Redesigning a nanobody against a Bacteroidales AraC family regulator

The starting design is a nanobody that sits across a largely helical surface of its target, an AraC family transcriptional regulator from Bacteroidales. All structures and binding effects described here are computed predictions, not experimental findings.

Target sequence: MDNGLTRDRTAEMIGTNRTYLSRVINEKTGMSFVNYLNSYRIEKALEILSDTDDDTPLKAIGPAVGFSSMSTFYKLFQEKVGMTPTKYRQKIIEISKNDNLTKSA

Starting design: QVKLQESGGGLVQPGGSLRLSCASSVPISSFNNMGWYRQAPGKQRELVAGIFRLGSTKYADSVKGRFTISRDDAKNTVFLQMNSLTTEDTAVYYCNAILIEGGDLYAYWGQGTQVTVSS

The predicted pose of the binder on its target:
């Protein structure tokens, strides 16, 4: 009995799973795999930026969520969120510091 | 006009559970994210849990493993299941929703619901 091919089968399954995953994502969401992955990365950046106790520098957020280019990170963040990461963090801090405001009007 | 209404707060013994609900007057899919904040007497308001459009979640370290945030888009409602409660969880809990539109950020808050954990 020879069980020695597990590494090769795992690599093959990973490749197959990625292609199949791309097809399923497109069918369910209408998005390419790359667009879905980037949307998820931007959502992870929003998680970091929405935590006012997290002081991760803006220049570190893109790499932390998987972007190799800062210009790509800022561009996609603007496109998908509708504002810059800097402005988003500033606004979250502003709304989080109101300790006696109970409701929006 | 966006309105958020919390329910499910109350008095509970340590070790008990509560489930908070936050009903929205508009589709919750329109928000960038929603979440729960809490404020105890004499403390700053803090994020407890957040949930985002693609379903990812974030928790404060103090509640991880005990609290679960979830959403039901068909009912326009976000939930917070709170298990293994301690007196340190006593606070007013606020539902929050973030809308980003026209390059601006709008925050909506519920009225708050009191959670009291006391033996």
């Amino acid at each position: 009995m020879d069980n020695g091919l597990t590494r090769d089968r795992t690599a093959e399954m990973i490749g197959t799973n990625r292609t199949y995953l791309s097809r399923v994502i497109n069918e369910k969401t209408g998005m390419s795999f790359v667009n879905y992955l980037n949307s998820y990365r931007i959502e992870k950046a929003l998680e970091i930026l929405s935590d006012t106790d997290d002081d991760t520098p803006l220049k570190a957020i893109g790499p932390a969520v998987g972007f190799s280019s800062m210009s790509t990170f800022y561009k996609l963040f603007q496109e998908k969120v509708g504002m810059t990461p800097t402005k988003y963090r500033q606004k979250i801090i502003e709304i989080s510091k109101n300790d006696n405001l109970t409701k929006s009007a | 006009q966006v309105k958020l209404q919390e329910s499910g707060g109350g008095l509970v013994q340590p070790g008990g559970s509560l489930r908070l609900s936050c009903a929205s007057s508009v589709p919750i899919s329109s928000f960038n994210n929603m979440g729960w904040y809490r404020q105890a007497p004499g403390k700053q308001r803090e994020l407890v849990a957040g949930i985002f459009r693609l379903g990812s979640t974030k928790y404060a370290d103090s509640v991880k493993g005990r609290f679960t945030i979830s959403r039901d888009d068909a009912k326009n409602t976000v939930f917070l299941q709170m298990n293994s409660l301690t007196t340190e969880d006593t606070a007013v809990y606020y539902c929050n929703a973030i809308l980003i539109e026209g390059g601006d950020l709008y925050a909506y808050w519920g009225q708050g619901t009191q959670v009291t954990v006391s033996s």

Numbering is sequential along each chain, not an antibody scheme. The binder's CDR2 loop faces an acidic patch formed by target E43, E47 and D51. Its CDR3 loop covers a more hydrophobic patch, including target V81, M83, Y88 and I95. Substitutions are always in the binder, and each design is compared with the parent sequence, the best so far.

Binder A107 rests against target I95. What does A107D do to binding? Predicted binding is essentially unchanged, so the parent stays. Aspartate keeps the same contact and gains no charged partner.

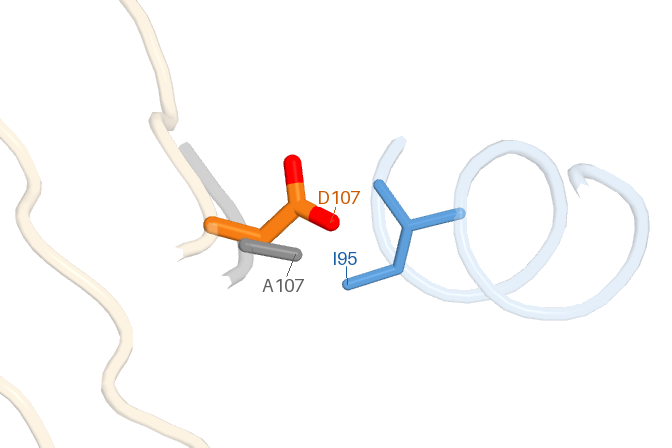
A107D beside target I95, with the old side chain gray, the new one orange and target residues blue. These views use one predicted model apiece and draw its polar contacts as dashes; the discussion ignores those that don't recur across predictions.

Binder N33 hydrogen-bonds to target Y88, and binder F52 lies against target E43, L46 and E47. Is N33E+F52R a stronger binder? No, it is predicted to bind about as well and is not kept. Those contacts persist and arginine adds a salt bridge to target E43, perhaps offset by the loss of CDR2's backbone hydrogen bonds to that residue.

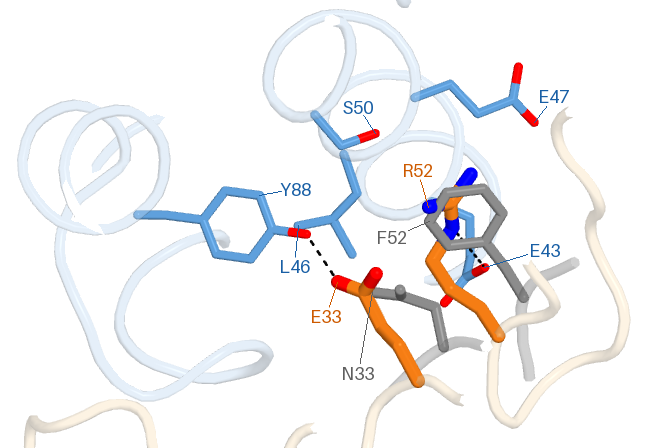
N33E+F52R with target E43, L46, E47, S50 and Y88.

Binder F31 has no lasting contact, while S56 hydrogen-bonds to target E43 and E47. Would F31L+S56T make a stronger or weaker binder? Neither; the prediction is comparable, and the parent stays. Threonine bonds only to target E47, and leucine finds no partner. A new salt bridge from binder R53 to target E43 may balance contacts lost elsewhere.

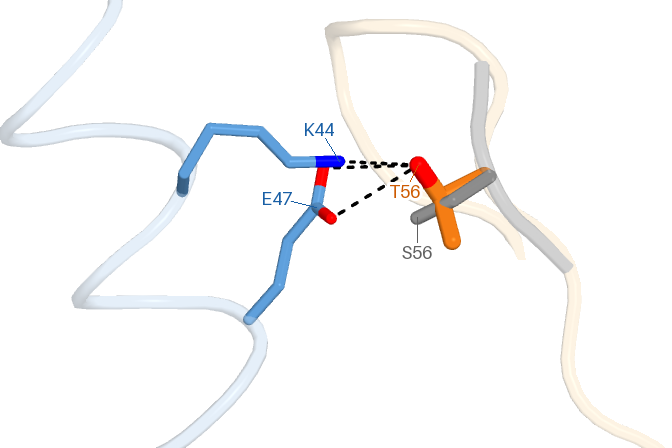
S56T near target K44 and E47, with the old binder overlaid on the new pose.

The backbone of binder G103 bonds to target K87, binder L105 nestles against target M83, Y88 and K91, and binder Y108 grazes target S104. Is G103Q+L105R+Y108T harmful or helpful to the complex? Very harmful, by prediction. No reliable binding arrangement emerges. Losing glycine's flexibility or putting charge into a hydrophobic contact could be responsible.

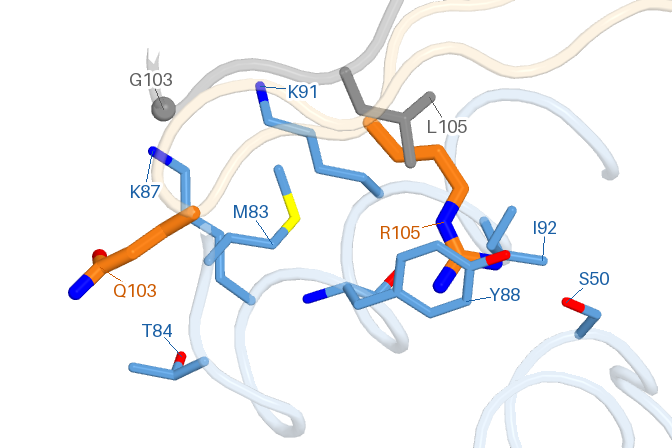
G103Q+L105R overlaid on the parent pose, near target M83, K87, Y88 and K91.

Binder D104 forms a salt bridge with target K87. What does D104E do to binding? It enhances predicted binding, and this design becomes the parent sequence. The same bridge remains, so the contacts do not explain the gain, though the longer glutamate may reach its partner more easily.

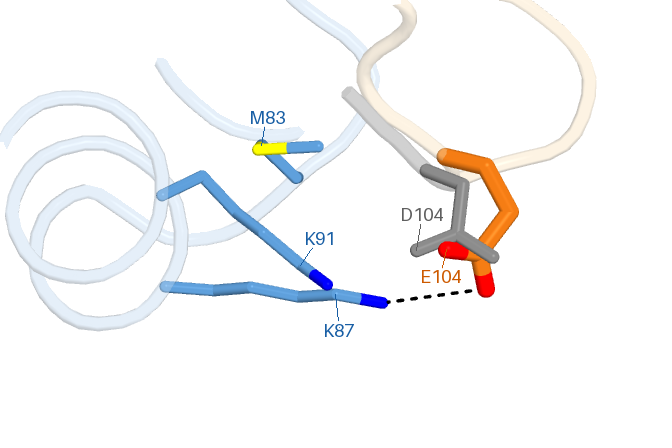
D104E with target M83, K87 and K91.

The ring of binder F52 covers target E43, L46 and E47. Is the F52T variant a stronger binder? No, it is predicted to be much weaker. Threonine hydrogen-bonds to target E47, but the binder shifts and loses backbone bonds to target E43. In this sequence, the ring's packing apparently goes unreplaced.

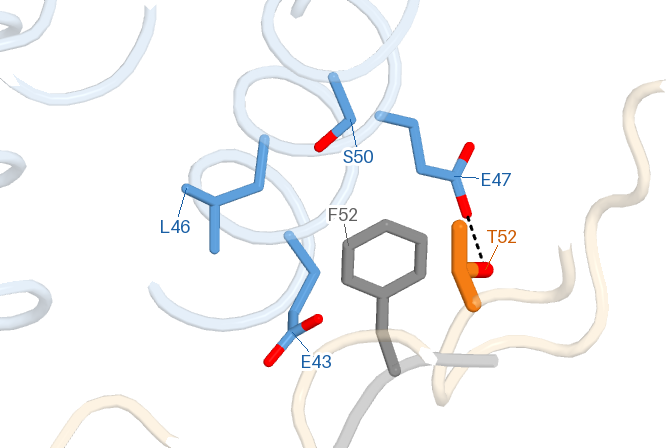
F52T with target E43, L46, E47 and S50.

Binder I100 touches target V81, G82, M83 and Y88, and binder L105 touches target M83, Y88 and K91. Would I100W+L105M bind more strongly or more weakly? More weakly, in the model. Both new side chains reach additional residues, but the hydrogen bond to target Y88 and the bridge to target K87 disappear. Extra bulk may displace these polar contacts.

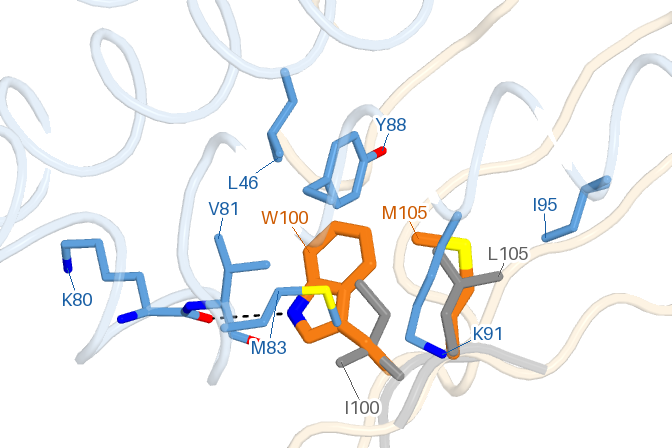
I100W+L105M with target L46, V81, M83, Y88, K91 and I95.

Binder F52 meets target E43, L46 and E47, and binder R53 bonds through its backbone to target E43. Is F52Y+R53Y harmful or helpful? Neither; it is predicted to be roughly neutral and is not kept. The tyrosines preserve these contacts, probably because one retains a ring and the other bonds through its backbone.

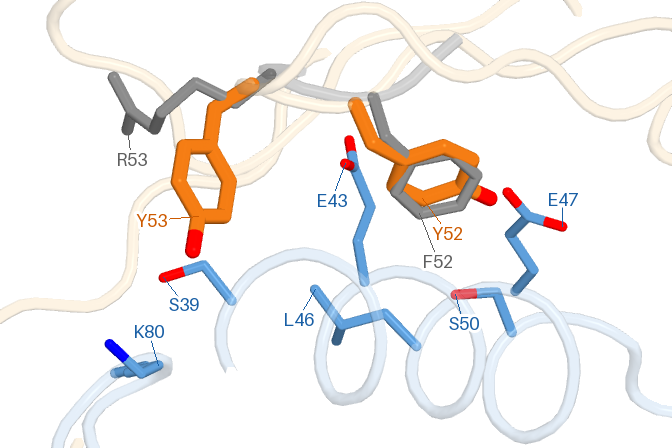
F52Y+R53Y with target S39, E43, L46 and E47.

Binder R53 has that backbone bond, binder N96 brushes target I95, and binder L105 contacts target M83, Y88 and K91. What does R53M+N96G+L105I do to binding? It impairs predicted binding. Isoleucine trades target M83 for target I92 and I95, and binder R45 loses its bond to the target I95 backbone. Altered packing or a loop loosened by glycine could contribute.

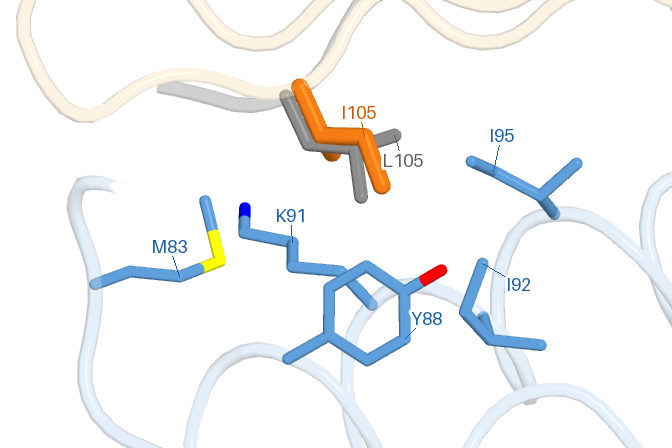
L105I with target M83, Y88, K91, I92 and I95.

Binder N33 bonds to target Y88, binder F52 covers target E43, L46 and E47, and binder I100 meets target V81, G82, M83 and Y88. Is N33P+F52T+I100V a stronger binder? Yes, it is predicted to be stronger and becomes the parent sequence. The binder shifts, and valine keeps isoleucine's partners. Binder P33 and N32 now touch target L46, while binder T52 and N32 hydrogen-bond to target E43. F52T alone does badly, so its companions apparently compensate, perhaps by covering the leucine that the ring leaves behind.

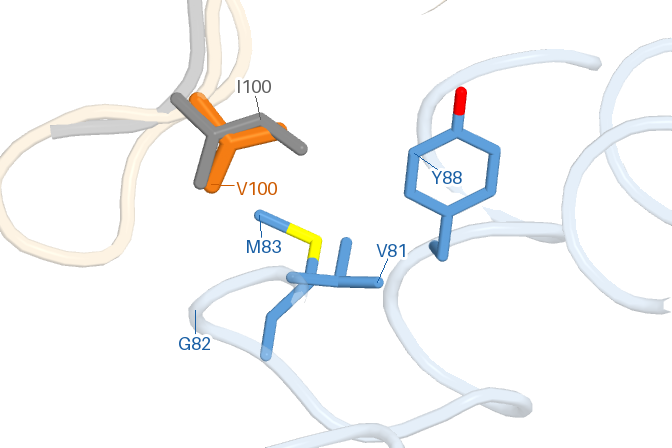
I100V with target V81, G82, M83 and Y88.

Binder N32 bonds to target E43 and touches target L46, while binder K58 forms salt bridges with target D51 and D54. Would N32V+K58N be a stronger or weaker binder? Weaker, by prediction. Valine still touches target L46, but the hydrogen bond and both bridges vanish, probably leaving the acidic patch less well matched.

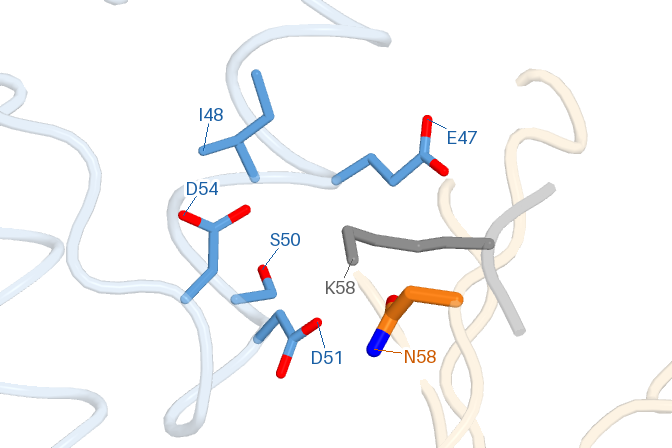
K58N with target E47, I48, S50, D51 and D54.

Binder L54 leans on target Y36, S39 and E43, while binder I98 only skims target Y88 and I92. Is L54R+I98K harmful or helpful? Helpful in the model, making this the parent sequence. Arginine stays against target S39 and E43, and lysine settles against target I92. Neither forms a salt bridge, but added positive charge may suit the acidic surface.

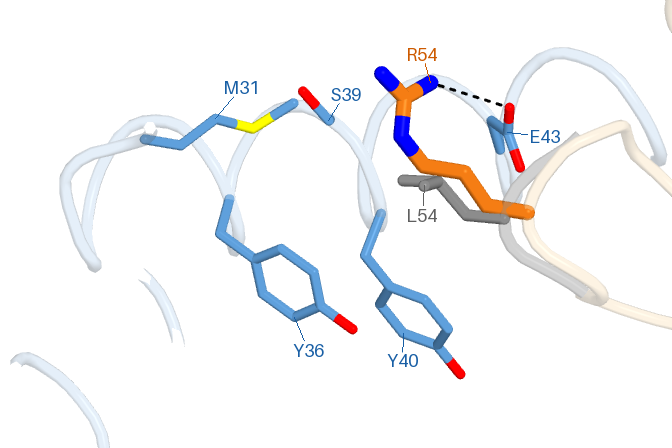
L54R with target Y36, S39, Y40 and E43.

Binder N32 and P33 cover target L46, with the asparagine also bonding to target E43. What does N32K+P33E do to binding? It severely impairs predicted binding. The model cannot place the binder with confidence; two long, charged side chains may fit poorly around the target's leucine.

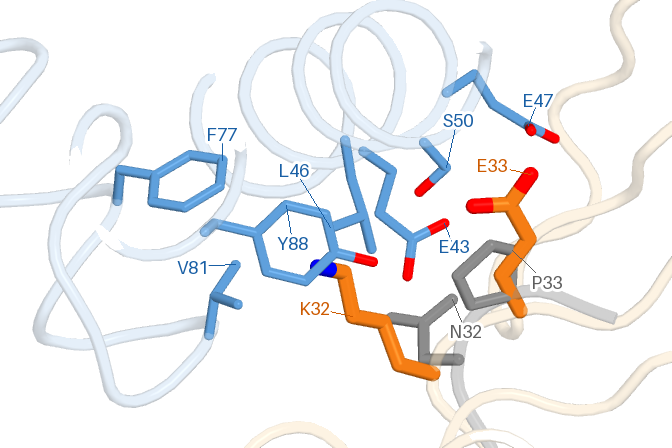
N32K+P33E overlaid on the parent pose, near target E43, L46, E47 and Y88.

Binder S56 lightly touches target Y40, E43, K44 and E47. Is the S56M variant a stronger binder? No, it is expected to bind about as well, so the parent stays. Methionine reaches onto target Y40 and K44, but that packing seems to add little.

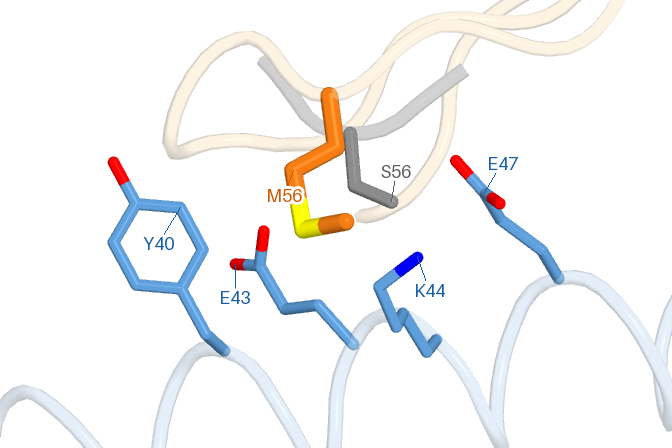
S56M with target Y40, E43, K44 and E47.

Binder R53 grazes target E43, and binder R54 rests on target S39 and E43. Would R53W+R54Y bind more strongly or more weakly? More weakly, by prediction. The contacts hardly change and offer no explanation, though removing two positive charges may reduce longer-range attraction.

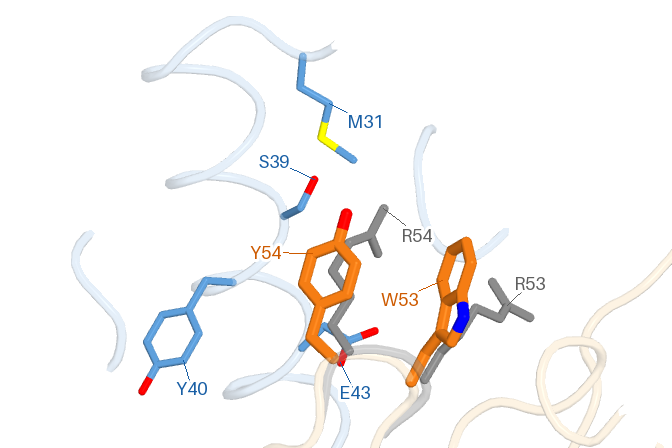
R53W+R54Y with target M31, S39, Y40 and E43.

Binder I51 bonds through its backbone to target E47, and binder R54 contacts target S39 and E43. Is I51V+R54W harmful or helpful? Harmful, in the model. Those contacts survive, and tryptophan adds target M31 and Y36. Lost charge may outweigh the added packing, although valine could also contribute.

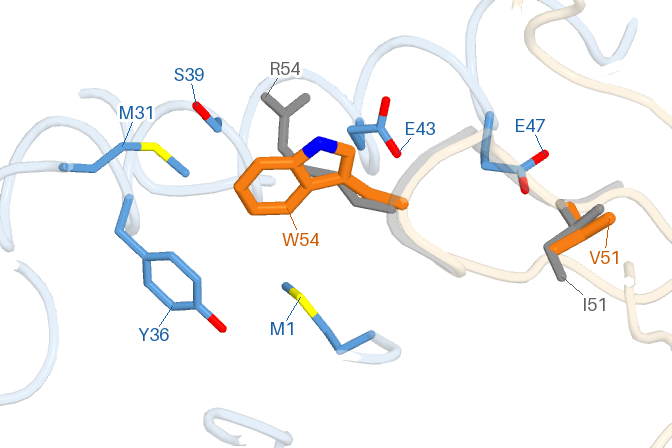
I51V+R54W with target M31, Y36, S39, E43 and E47.

Binder V100 fits against target V81, G82, M83 and Y88. What does V100L do to binding? It greatly weakens predicted binding. Leucine retains only target V81, the binder shifts, and CDR1 loses its packing on target L46. Since valine and isoleucine both fit here, branching close to the backbone probably matters.

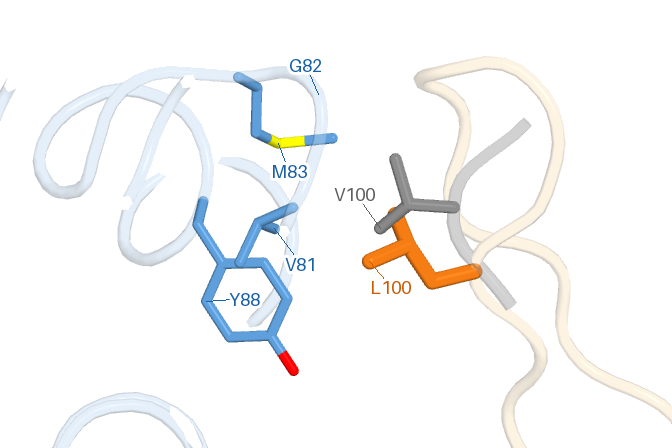
V100L with target V81, G82, M83 and Y88.

Binder I51 has a backbone bond to target E47, binder S56 makes only glancing contacts, and binder V100 covers the patch around target M83. Is I51P+S56L+V100F a stronger binder? No, it is predicted to be far weaker. No dependable arrangement is found. Proline may distort the backbone or phenylalanine may crowd the patch, but their effects cannot be separated.

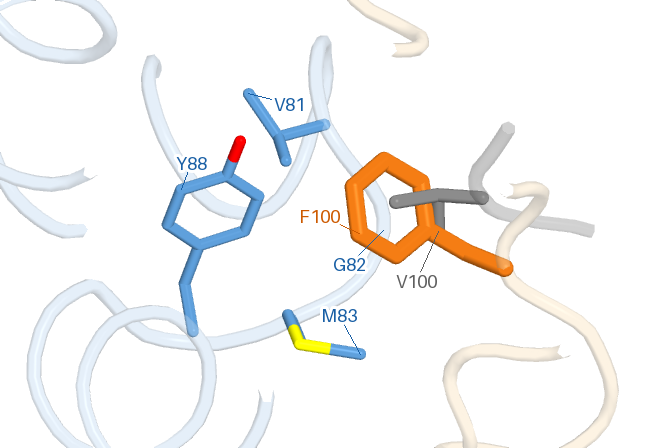
V100F overlaid on the parent pose, near target V81, G82, M83 and Y88.

The best design overall carries N33P+F52T+L54R+I98K+I100V+D104E. It is predicted to bind far better than the starting design, with a confidently modelled interface.

Final design: QVKLQESGGGLVQPGGSLRLSCASSVPISSFNPMGWYRQAPGKQRELVAGITRRGSTKYADSVKGRFTISRDDAKNTVFLQMNSLTTEDTAVYYCNAKLVEGGELYAYWGQGTQVTVSS

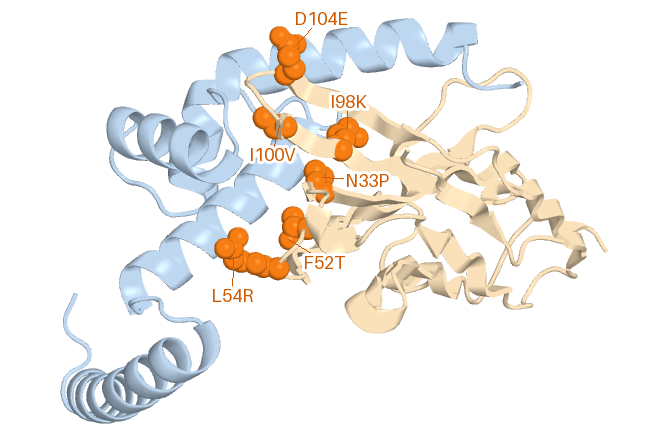
The final complex, with the target pale blue, the binder pale orange and substituted side chains as orange spheres.

At the target's acidic patch, the predictions favor hydrogen-bond donors and positive charge. Binder N32, T52 and R54 gather around target E43, the CDR2 backbone bonds to target E43 and E47, and binder K58 pairs with target D51 and D54. Threonine at binder position 52 is favored only alongside binder P33 and V100, where CDR1 covers target L46.

At the hydrophobic patch, they favor a compact, beta-branched residue at binder position 100 and leucine at 105, with binder K98 against target I92. Glutamate is preferred to aspartate at binder position 104, where it pairs with target K87 or, in the final model, target K91. They disfavor leucine at binder position 100, as well as combinations that put large rings there, charge both positions 32 and 33, or replace binder R54 with an aromatic residue. Extra packing alone does not reliably improve predicted binding.